# Editing a nanobody against a formylmethanofuran dehydrogenase subunit E domain

The target is a formylmethanofuran dehydrogenase subunit E domain-containing protein from Thermodesulfobacteriota.

Target sequence: MRSDASPELFDLLARLHGHRCPMSILGARLGLAAVEALAPLPDRKRRGRYLHRTCALDGVQVTTGCTLGNGNLEVVPRGRHRLELGLEGEPLRVAAELTEEALARGRAWLEAGRDEAILRALERCDPDEILRVERIG

Starting nanobody, numbered sequentially: QVQLQESGGGLVQPGGSLRLSCAASGSVSSIRAAGWYRQAPGKQREPVAISIYNAFEQYAEPVKGRFTISRDNAQNKVYLQMNSLKPEDTAVYYCWLRARGSFEYSWGQGTQVTVSS

Computed backbone of the complex, before any changes:
């Protein structure tokens, strides 16, 4: 199964984040999945809540357009790799959360000496392998 | 580039049905995510239905149980079956989709649905 995100997105992310790592990539995968579940609208801004303070935040920001800087991203540390997303001015309506498999692949990357093949797999794998999406609110 | 064209709109009486079609042309491998939104006169665009890769489907509350989204990946088409139509469903309906291997979303030009007695 191939990645649903463009190579240009991951190049931008790496430049923003300063390097390539599993958590930043997984943050982008969460953001893409949540945006799709929310039903992207070209003229509507989003707001989000991320339940952990990790490298995933950069991936969430570049995919959702919800940033600490623009005031549309709230970080509420609960130790969960979970993004909740909605339209600006409305309740949060969808969530995307990493699976244990996603976290295990991140650990395997480090154990394998930061193997680039593992990062490419995280960029390209089936979303069902690394995350779950659900309706909320 | 992928281009979308909606069709199947028109004038229908309350209680009637319509099937909207959204045809994708250009370099389309397979549909990964697709949806419909609508815009009534004087209102903001609002989501109607979505269908994404993991069989996730979501409907706006006013249309739940009456509308069904579906896809035909062999023909690169997305459909919206609209049953039990009400005057409140009057709007321009737009489709969107994202193909496999792409981050880019494609947007349709819209088709008018008018429900009136």
């Amino acid at each position: 199964m191939r990645s649903d995100a463009s190579p240009e997105l991951f190049d931008l992310l790496a430049r923003l984040h300063g390097h390539r790592c599993p958590m930043s990539i997984l943050g982008a995968r969460l953001g893409l999945a949540a945006v799709e579940a929310l039903a992207p609208l070209p003229d509507r801004k989003r707001r989000g809540r991320y339940l952990h303070r990790t490298c995933a935040l950069d991936g969430v920001q570049v995919t959702t357009g919800c940033t600490l800087g623009n005031g549309n991203l709230e970080v509420v540390p609960r130790g969960r790799h979970r993004l909740e997303l909605g339209l600006e001015g409305e309740p949060l309506r969808v969530a995307a959360e990493l699976t244990e498999e996603a976290l295990a692949r991140g650990r395997a990357w480090l154990e394998a000496g930061r193997d680039e093949a593992i990062l490419r797999a995280l960029e390209r794998c089936d979303p069902d392998e690394i995350l779950r999406v659900e309706r909320i609110g | 580039q992928v281009q979308l064209q909606e069709s199947g709109g028109g004038l229908v009486q309350p209680g009637g049905s319509l099937r909207l079609s959204c045809a994708a042309s250009g370099s389309v491998s397979s549909i990964r995510a697709a949806g419909w939104y609508r815009q009534a006169p004087g209102k903001q665009r609002e989501p109607v239905a979505i269908s994404i890769y993991n069989a996730f489907e979501q409907y706006a509350e006013p249309v739940k149980g009456r509308f069904t989204i579906s896809r035909d990946n062999a023909q690169n088409k997305v459909y919206l079956q609209m049953n039990s139509l009400k005057p409140e469903d009057t709007a321009v309906y737009y489709c969107w989709l994202r193909a496999r291997g792409s981050f880019e979303y494609s947007w349709g030009q819209g088709t008018q649905v008018t429900v009136s007695s």

Every structure and every effect on binding here is a computational prediction, not a measurement.

## Round 1: R32→N and R98→F

If R32→N in CDR1 and R98→F in CDR3 go into the binder, is the complex more or less stable?

Result: Far less stable, by prediction. Binder R32 only grazes the target's N-terminus, but R98 forms salt bridges with target D4 and E36. The variant cannot be placed reliably on the target. Phenylalanine's inability to pair with those acids is a plausible cause, although neither replacement is tested alone. The starting design remains the incumbent, the best so far.

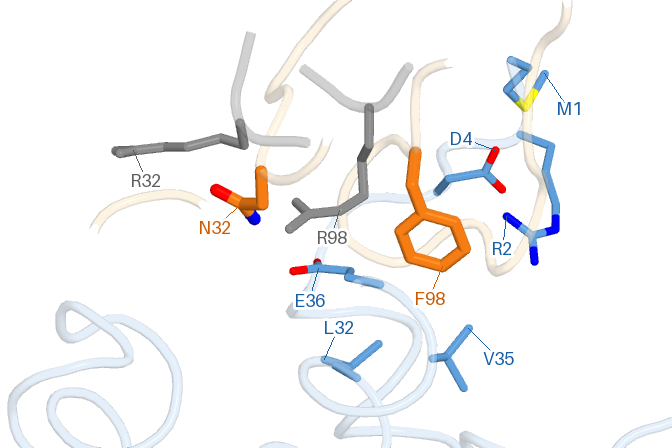
R98→F and R32→N near target R2, D4 and E36, with old side chains gray, new ones orange and target residues blue. Only one of the repeated predictions is pictured each time, with dashes for its possible hydrogen bonds; the text counts only contacts that most of the models share.

## Round 2: S29→R, I50→E and F56→R

Is the combination of S29→R, I50→E and F56→R an upgrade over the incumbent?

Result: No, it is a large predicted downgrade. Binder S29 has no steady partner, but in CDR2, I50 rests on target A37 and A39, and F56 on target A37 and V133. No dependable binding arrangement emerges, perhaps because charges are costly to bury against this nonpolar patch. The incumbent stays.

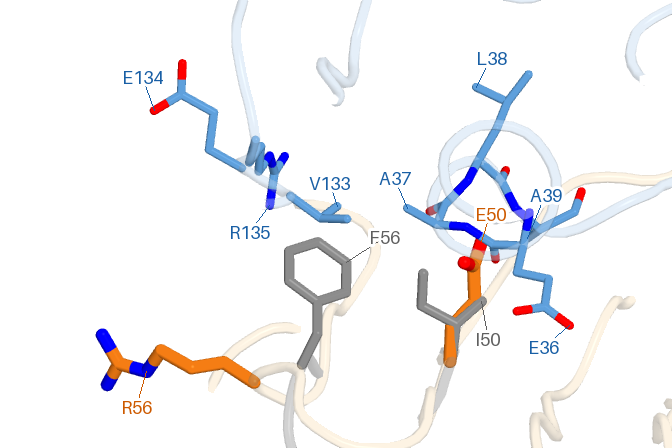
I50→E and F56→R near target A37, A39 and V133, with the variant laid onto the earlier pose.

## Round 3: Y53→N and Y59→K

Could Y53→N and Y59→K, both in CDR2, boost binding?

Result: Yes, predicted binding rises greatly. Binder Y53 lies against target M1, D126 and P127, hydrogen-bonding to D126, whereas the smaller N53 bonds to target D128. Binder position 59 loses its backbone hydrogen bond to target R135.

The nanobody also shifts, so its R32 pairs with target D128, its P47 meets target L87 and its F56 reaches target R135. This reseating may explain the gain, but neither replacement can claim it alone. Both enter the new incumbent.

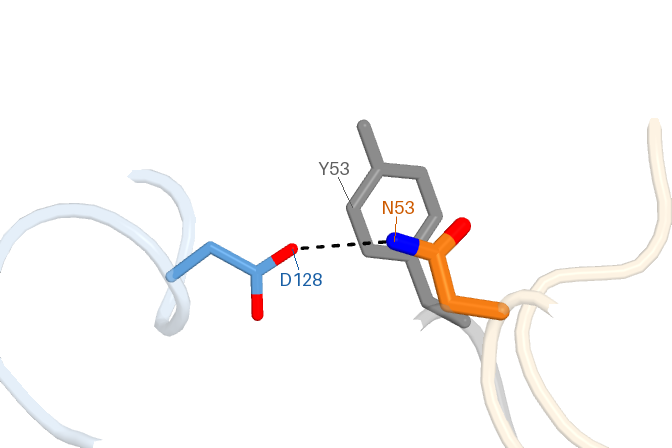
Y53→N beside target D128, with the old binder laid onto the new pose.

## Round 4: I52→R

Is the I52→R variant worse at binding than the incumbent?

Result: Yes, it is computed to be far worse. In CDR2, binder I52 sits against E36 and A37 on a target helix. Arginine keeps both contacts and adds a hydrogen bond to that alanine's backbone. However, the binder moves, and its R32 leaves target D128 for D4 and E36. The new bonds apparently do not repay the disturbance, and the replacement is dropped.

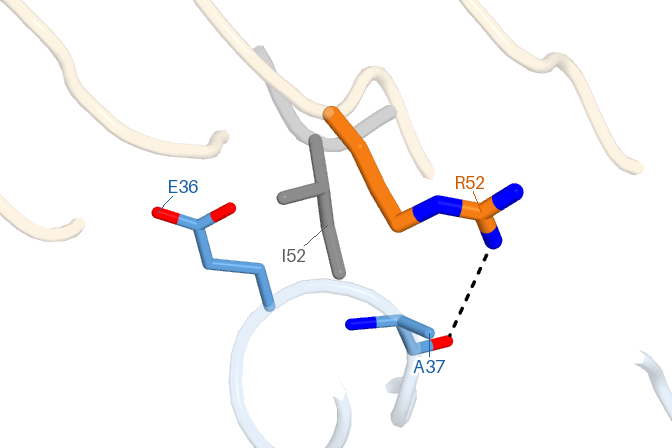
I52→R beside target E36 and A37, with the old binder laid onto the new pose.

## Round 5: E104→P

Does E104→P in CDR3 raise binding?

Result: It doesn't; it lowers predicted binding. Binder E104 only brushes target S3, and proline finds no lasting partner. Elsewhere, binder E57 loses a backbone hydrogen bond to target R135, and binder K64 comes near that like-charged arginine. The local contacts explain little, though proline may restrict the loop's shape. The incumbent stands.

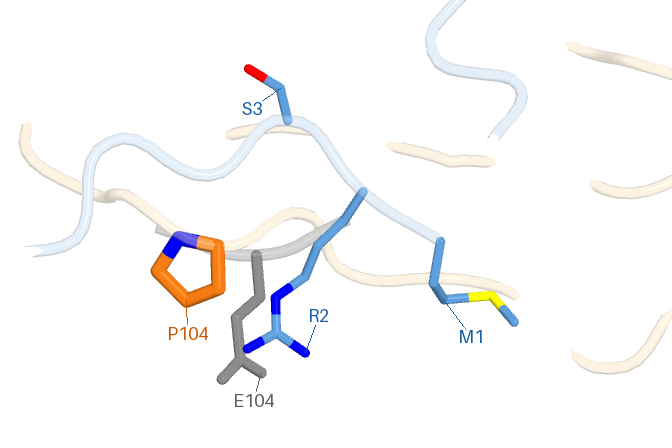
E104→P near target M1, R2 and S3.

## Round 6: I52→L, F56→L and R98→M

With I52→L, F56→L and R98→M, does the binder hold the target more tightly or more loosely?

Result: More loosely, as modelled. Binder L52 still touches target E36 and A37, but L56 loses the aromatic ring's contacts with target A37, V133, E134 and R135. Neutral M98 gives up the binder's salt bridge from that position to target E36 and merely skims target V35. Either loss could matter, as could an accompanying shift in pose. None of the replacements is kept.

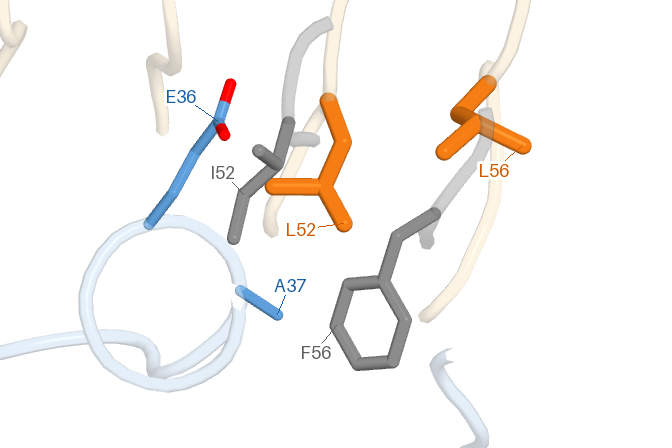
F56→L and I52→L near target E36 and A37, with the old binder laid onto the new pose.

## Round 7: Y105→E

Would Y105→E in CDR3 make the complex more or less stable?

Result: Much less stable, the prediction says. Binder Y105 lies against target S3, E36 and P40 and hydrogen-bonds to E36. Glutamate removes the ring and would put one acid beside another, which probably explains why no convincing pose is found. Tyrosine stays.

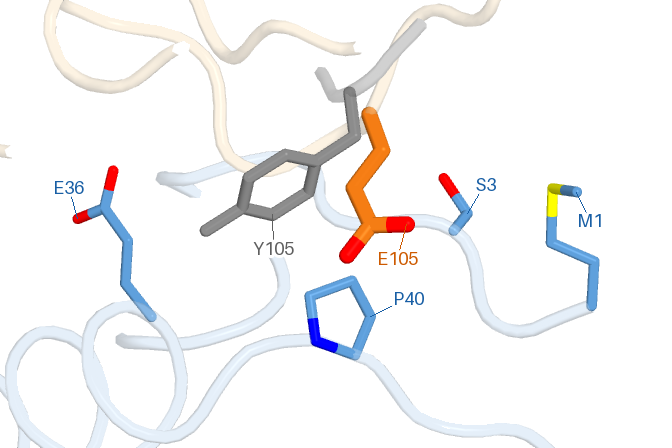
Y105→E near target S3, E36 and P40.

## Round 8: E57→D and Y105→N

Is E57→D together with Y105→N an upgrade?

Result: No, it is a steep computed downgrade, again with no reliable placement. Binder E57 in CDR2 bonds to target R135 through its backbone, which aspartate could in principle also do. Asparagine at binder position 105 is neutral, so alongside round 7 this suggests that the tyrosine itself is missed, although E57→D may contribute. Both are discarded.

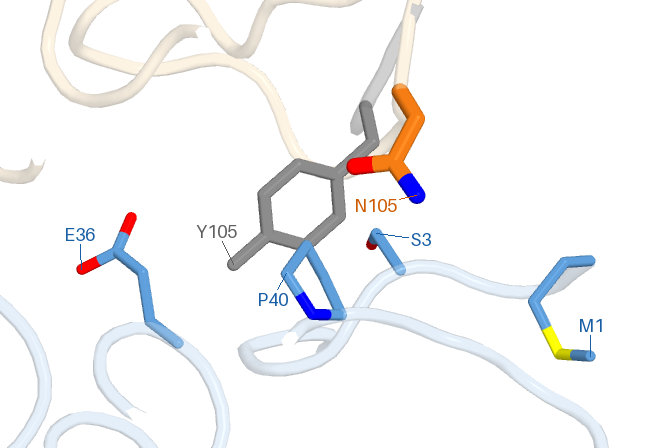
Y105→N near target S3, E36 and P40.

## Round 9: I52→H and E104→F

Could I52→H and E104→F strengthen binding?

Result: No, they are expected to reduce it sharply. Binder H52 keeps contact with target E36 but loses A37, while F104 finds no steady partner. The binder shifts, breaking the salt bridge from its R32 to target D128 and losing framework contacts with target R44. A flat histidine ring may fit the helix poorly, but the two replacements cannot be separated. The incumbent holds.

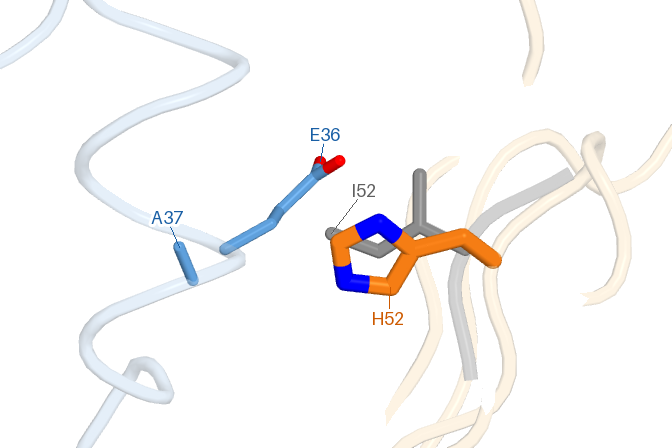
I52→H beside target E36 and A37, with the old binder laid onto the new pose.

## Round 10: R32→Y

Is the R32→Y variant a worse binder than the incumbent?

Result: No, it is predicted to be better. In CDR1, binder R32 leans on target P127 and forms a salt bridge with D128. Tyrosine keeps the proline contact and hydrogen-bonds to the same aspartate. Aromatic rings often sit well on proline, which may outweigh losing this charge pair and another between binder E61 and target R93. Y32 is carried forward.

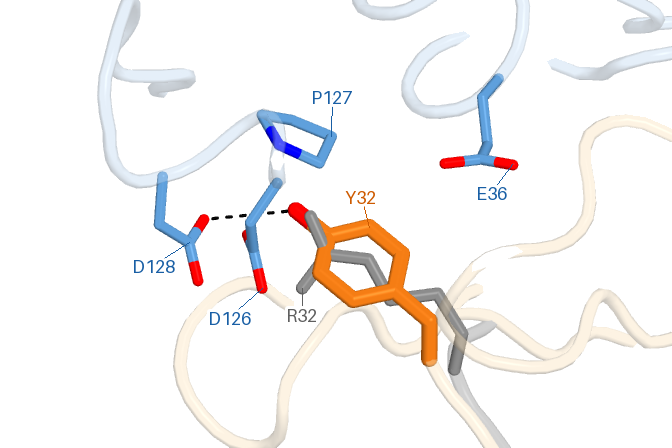
R32→Y near target D126, P127 and D128.

## Round 11: I52→R, Q58→N and K59→Y

Do I52→R, Q58→N and K59→Y, all in CDR2, raise binding?

Result: They do, by prediction. Binder R52 forms a salt bridge with target E36 while keeping isoleucine's contact with A37. The shorter amide at binder position 58 moves its hydrogen bond from the backbone of target R93 to that of A37, and still touches target R135. Binder Y59, like the lysine, has no steady partner, while binder I50 gains contact with target A37 and L38.

Why does arginine fare differently than in round 4? Perhaps Y32 or N58 lets the binder accommodate it, though no variant isolates the cause. All three replacements join the incumbent.

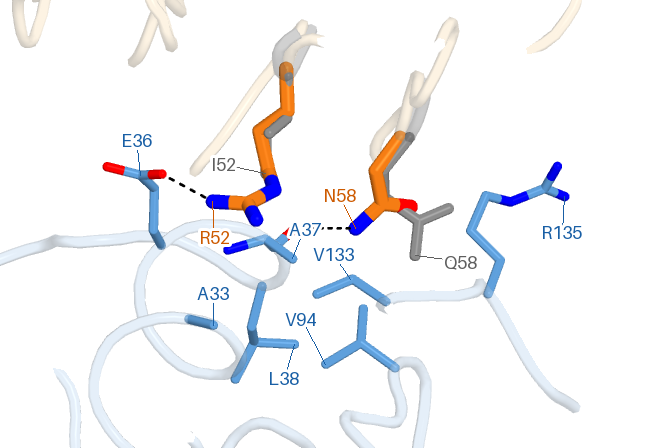
Q58→N and I52→R near target E36, A37 and R135.

## Round 12: A34→M, R52→I and F103→L

Does a variant with A34→M, R52→I and F103→L bind more tightly or more loosely?

Result: More loosely, as computed. Binder I52 touches target E36 and A37 but cannot keep the salt bridge. In CDR3, binder F103 spans target A5 and R124, whereas leucine reaches only A5. Binder position 34 has no steady target contact either way. Both interface losses are plausible causes, and the incumbent is retained.

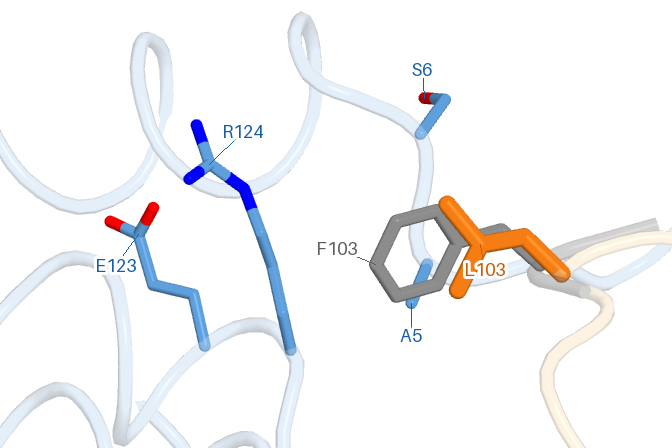
F103→L near target A5 and R124.

## Round 13: I50→Y

If I50→Y goes into CDR2, is the complex more or less stable?

Result: Far less stable in the model. Binder I50 fits against target A37 and L38, while tyrosine lies on target E36 and A37. Binder R52 loses both of those partners and pairs with target D128 instead. The bulky ring seems to crowd its neighbour off the helix, so isoleucine stays.

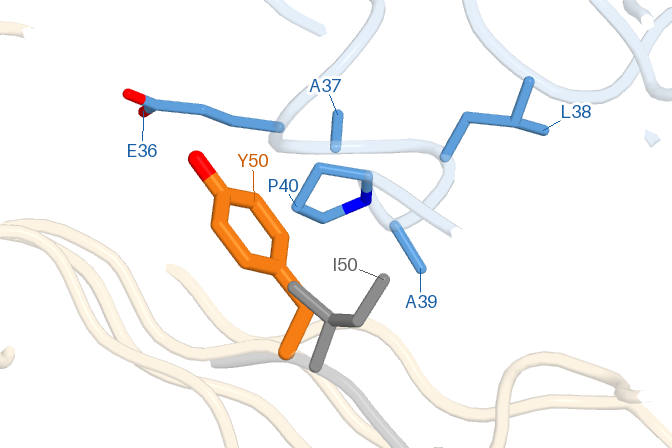
I50→Y near target E36, A37 and L38.

## Round 14: E104→D

Is E104→D an upgrade over the incumbent?

Result: No, it is a predicted sideways move. Binder E104 has no stable contact, whereas the shorter aspartate touches target S3 and hydrogen-bonds to its backbone. Binder F103 also gains target L32. These additions bring no clear benefit, possibly because the target's N-terminus is a flexible anchor. E104 remains.

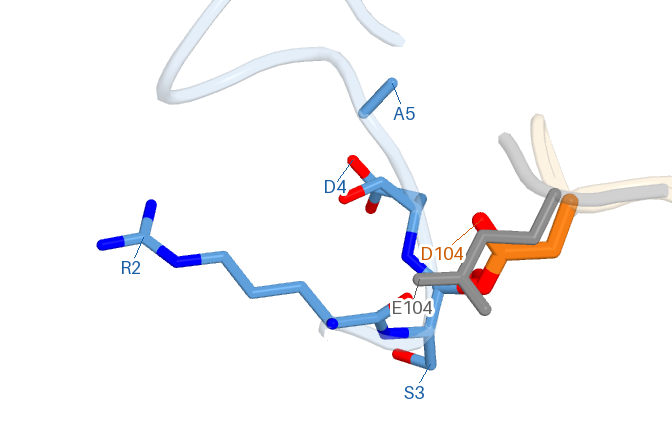
E104→D near target R2, S3, D4 and A5.

## Round 15: I50→L

Could I50→L boost binding?

Result: No, it is expected to reduce it. Leucine matches isoleucine in size but branches differently, and it touches target A37 and A39 rather than A37 and L38. In the binder's framework, Q44 and R45 let go of target R44, and W107 leaves target P40. Shape therefore seems to matter here as well as hydrophobicity, and I50 is kept.

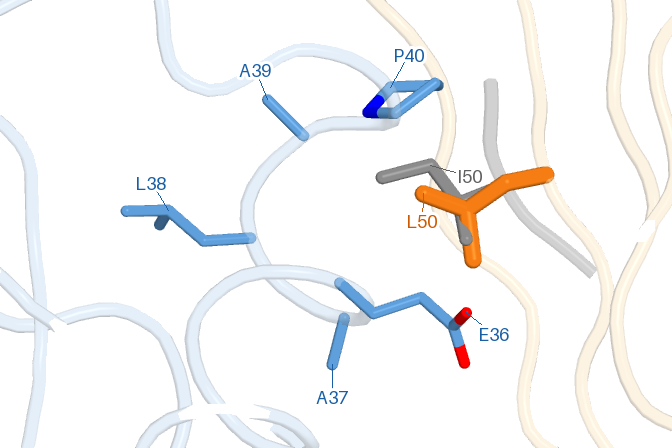
I50→L near target A37, L38 and A39.

## The final design and what the target wants

The overall best is the round 11 design, predicted to bind far better than the start. It carries R32→Y, I52→R, Y53→N and Q58→N, with position 59 back at tyrosine.

Final nanobody: QVQLQESGGGLVQPGGSLRLSCAASGSVSSIYAAGWYRQAPGKQREPVAISRNNAFENYAEPVKGRFTISRDNAQNKVYLQMNSLKPEDTAVYYCWLRARGSFEYSWGQGTQVTVSS

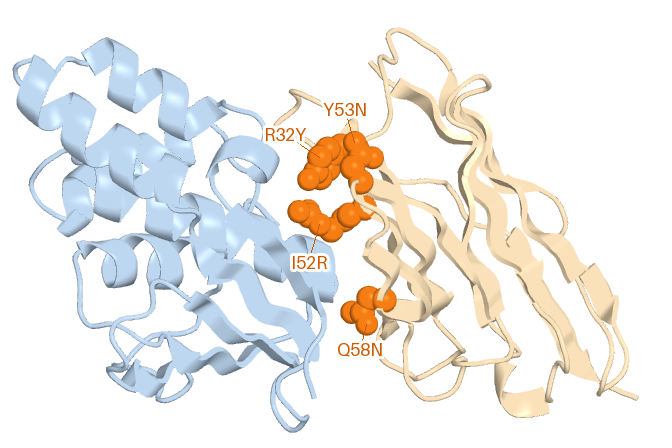
The final complex, with the target pale blue, the binder pale orange and side chains that differ from the start as orange spheres.

The predictions favor a binder that surrounds target E36 with complementary partners: positive charges at 52 and 98, and a hydrogen-bonding tyrosine at 105. R52 is favored only in combination with other replacements.

Around target A37, they favor nonpolar side chains of particular shapes, with isoleucine at binder position 50 and phenylalanine at 56 reaching the target's V133–R135 strand. Binder N58 adds a hydrogen bond to the helix backbone. At target P127 and D128, the preferred design offers tyrosine at 32 and small amides at 53 and 54, with N54 making the bond. Binder Y37, P47, W96 and W107 cover the target's A39–L41 loop, though none is varied.

The predictions argue against added bulk or altered branching at binder position 50, proline at 104 and an acid at 105. Less directly, through combined replacements, they disfavor charges at 50 and 56 and losing the charge at 98. Above all, they suggest judging each new contact by what it does to the rest of the interface.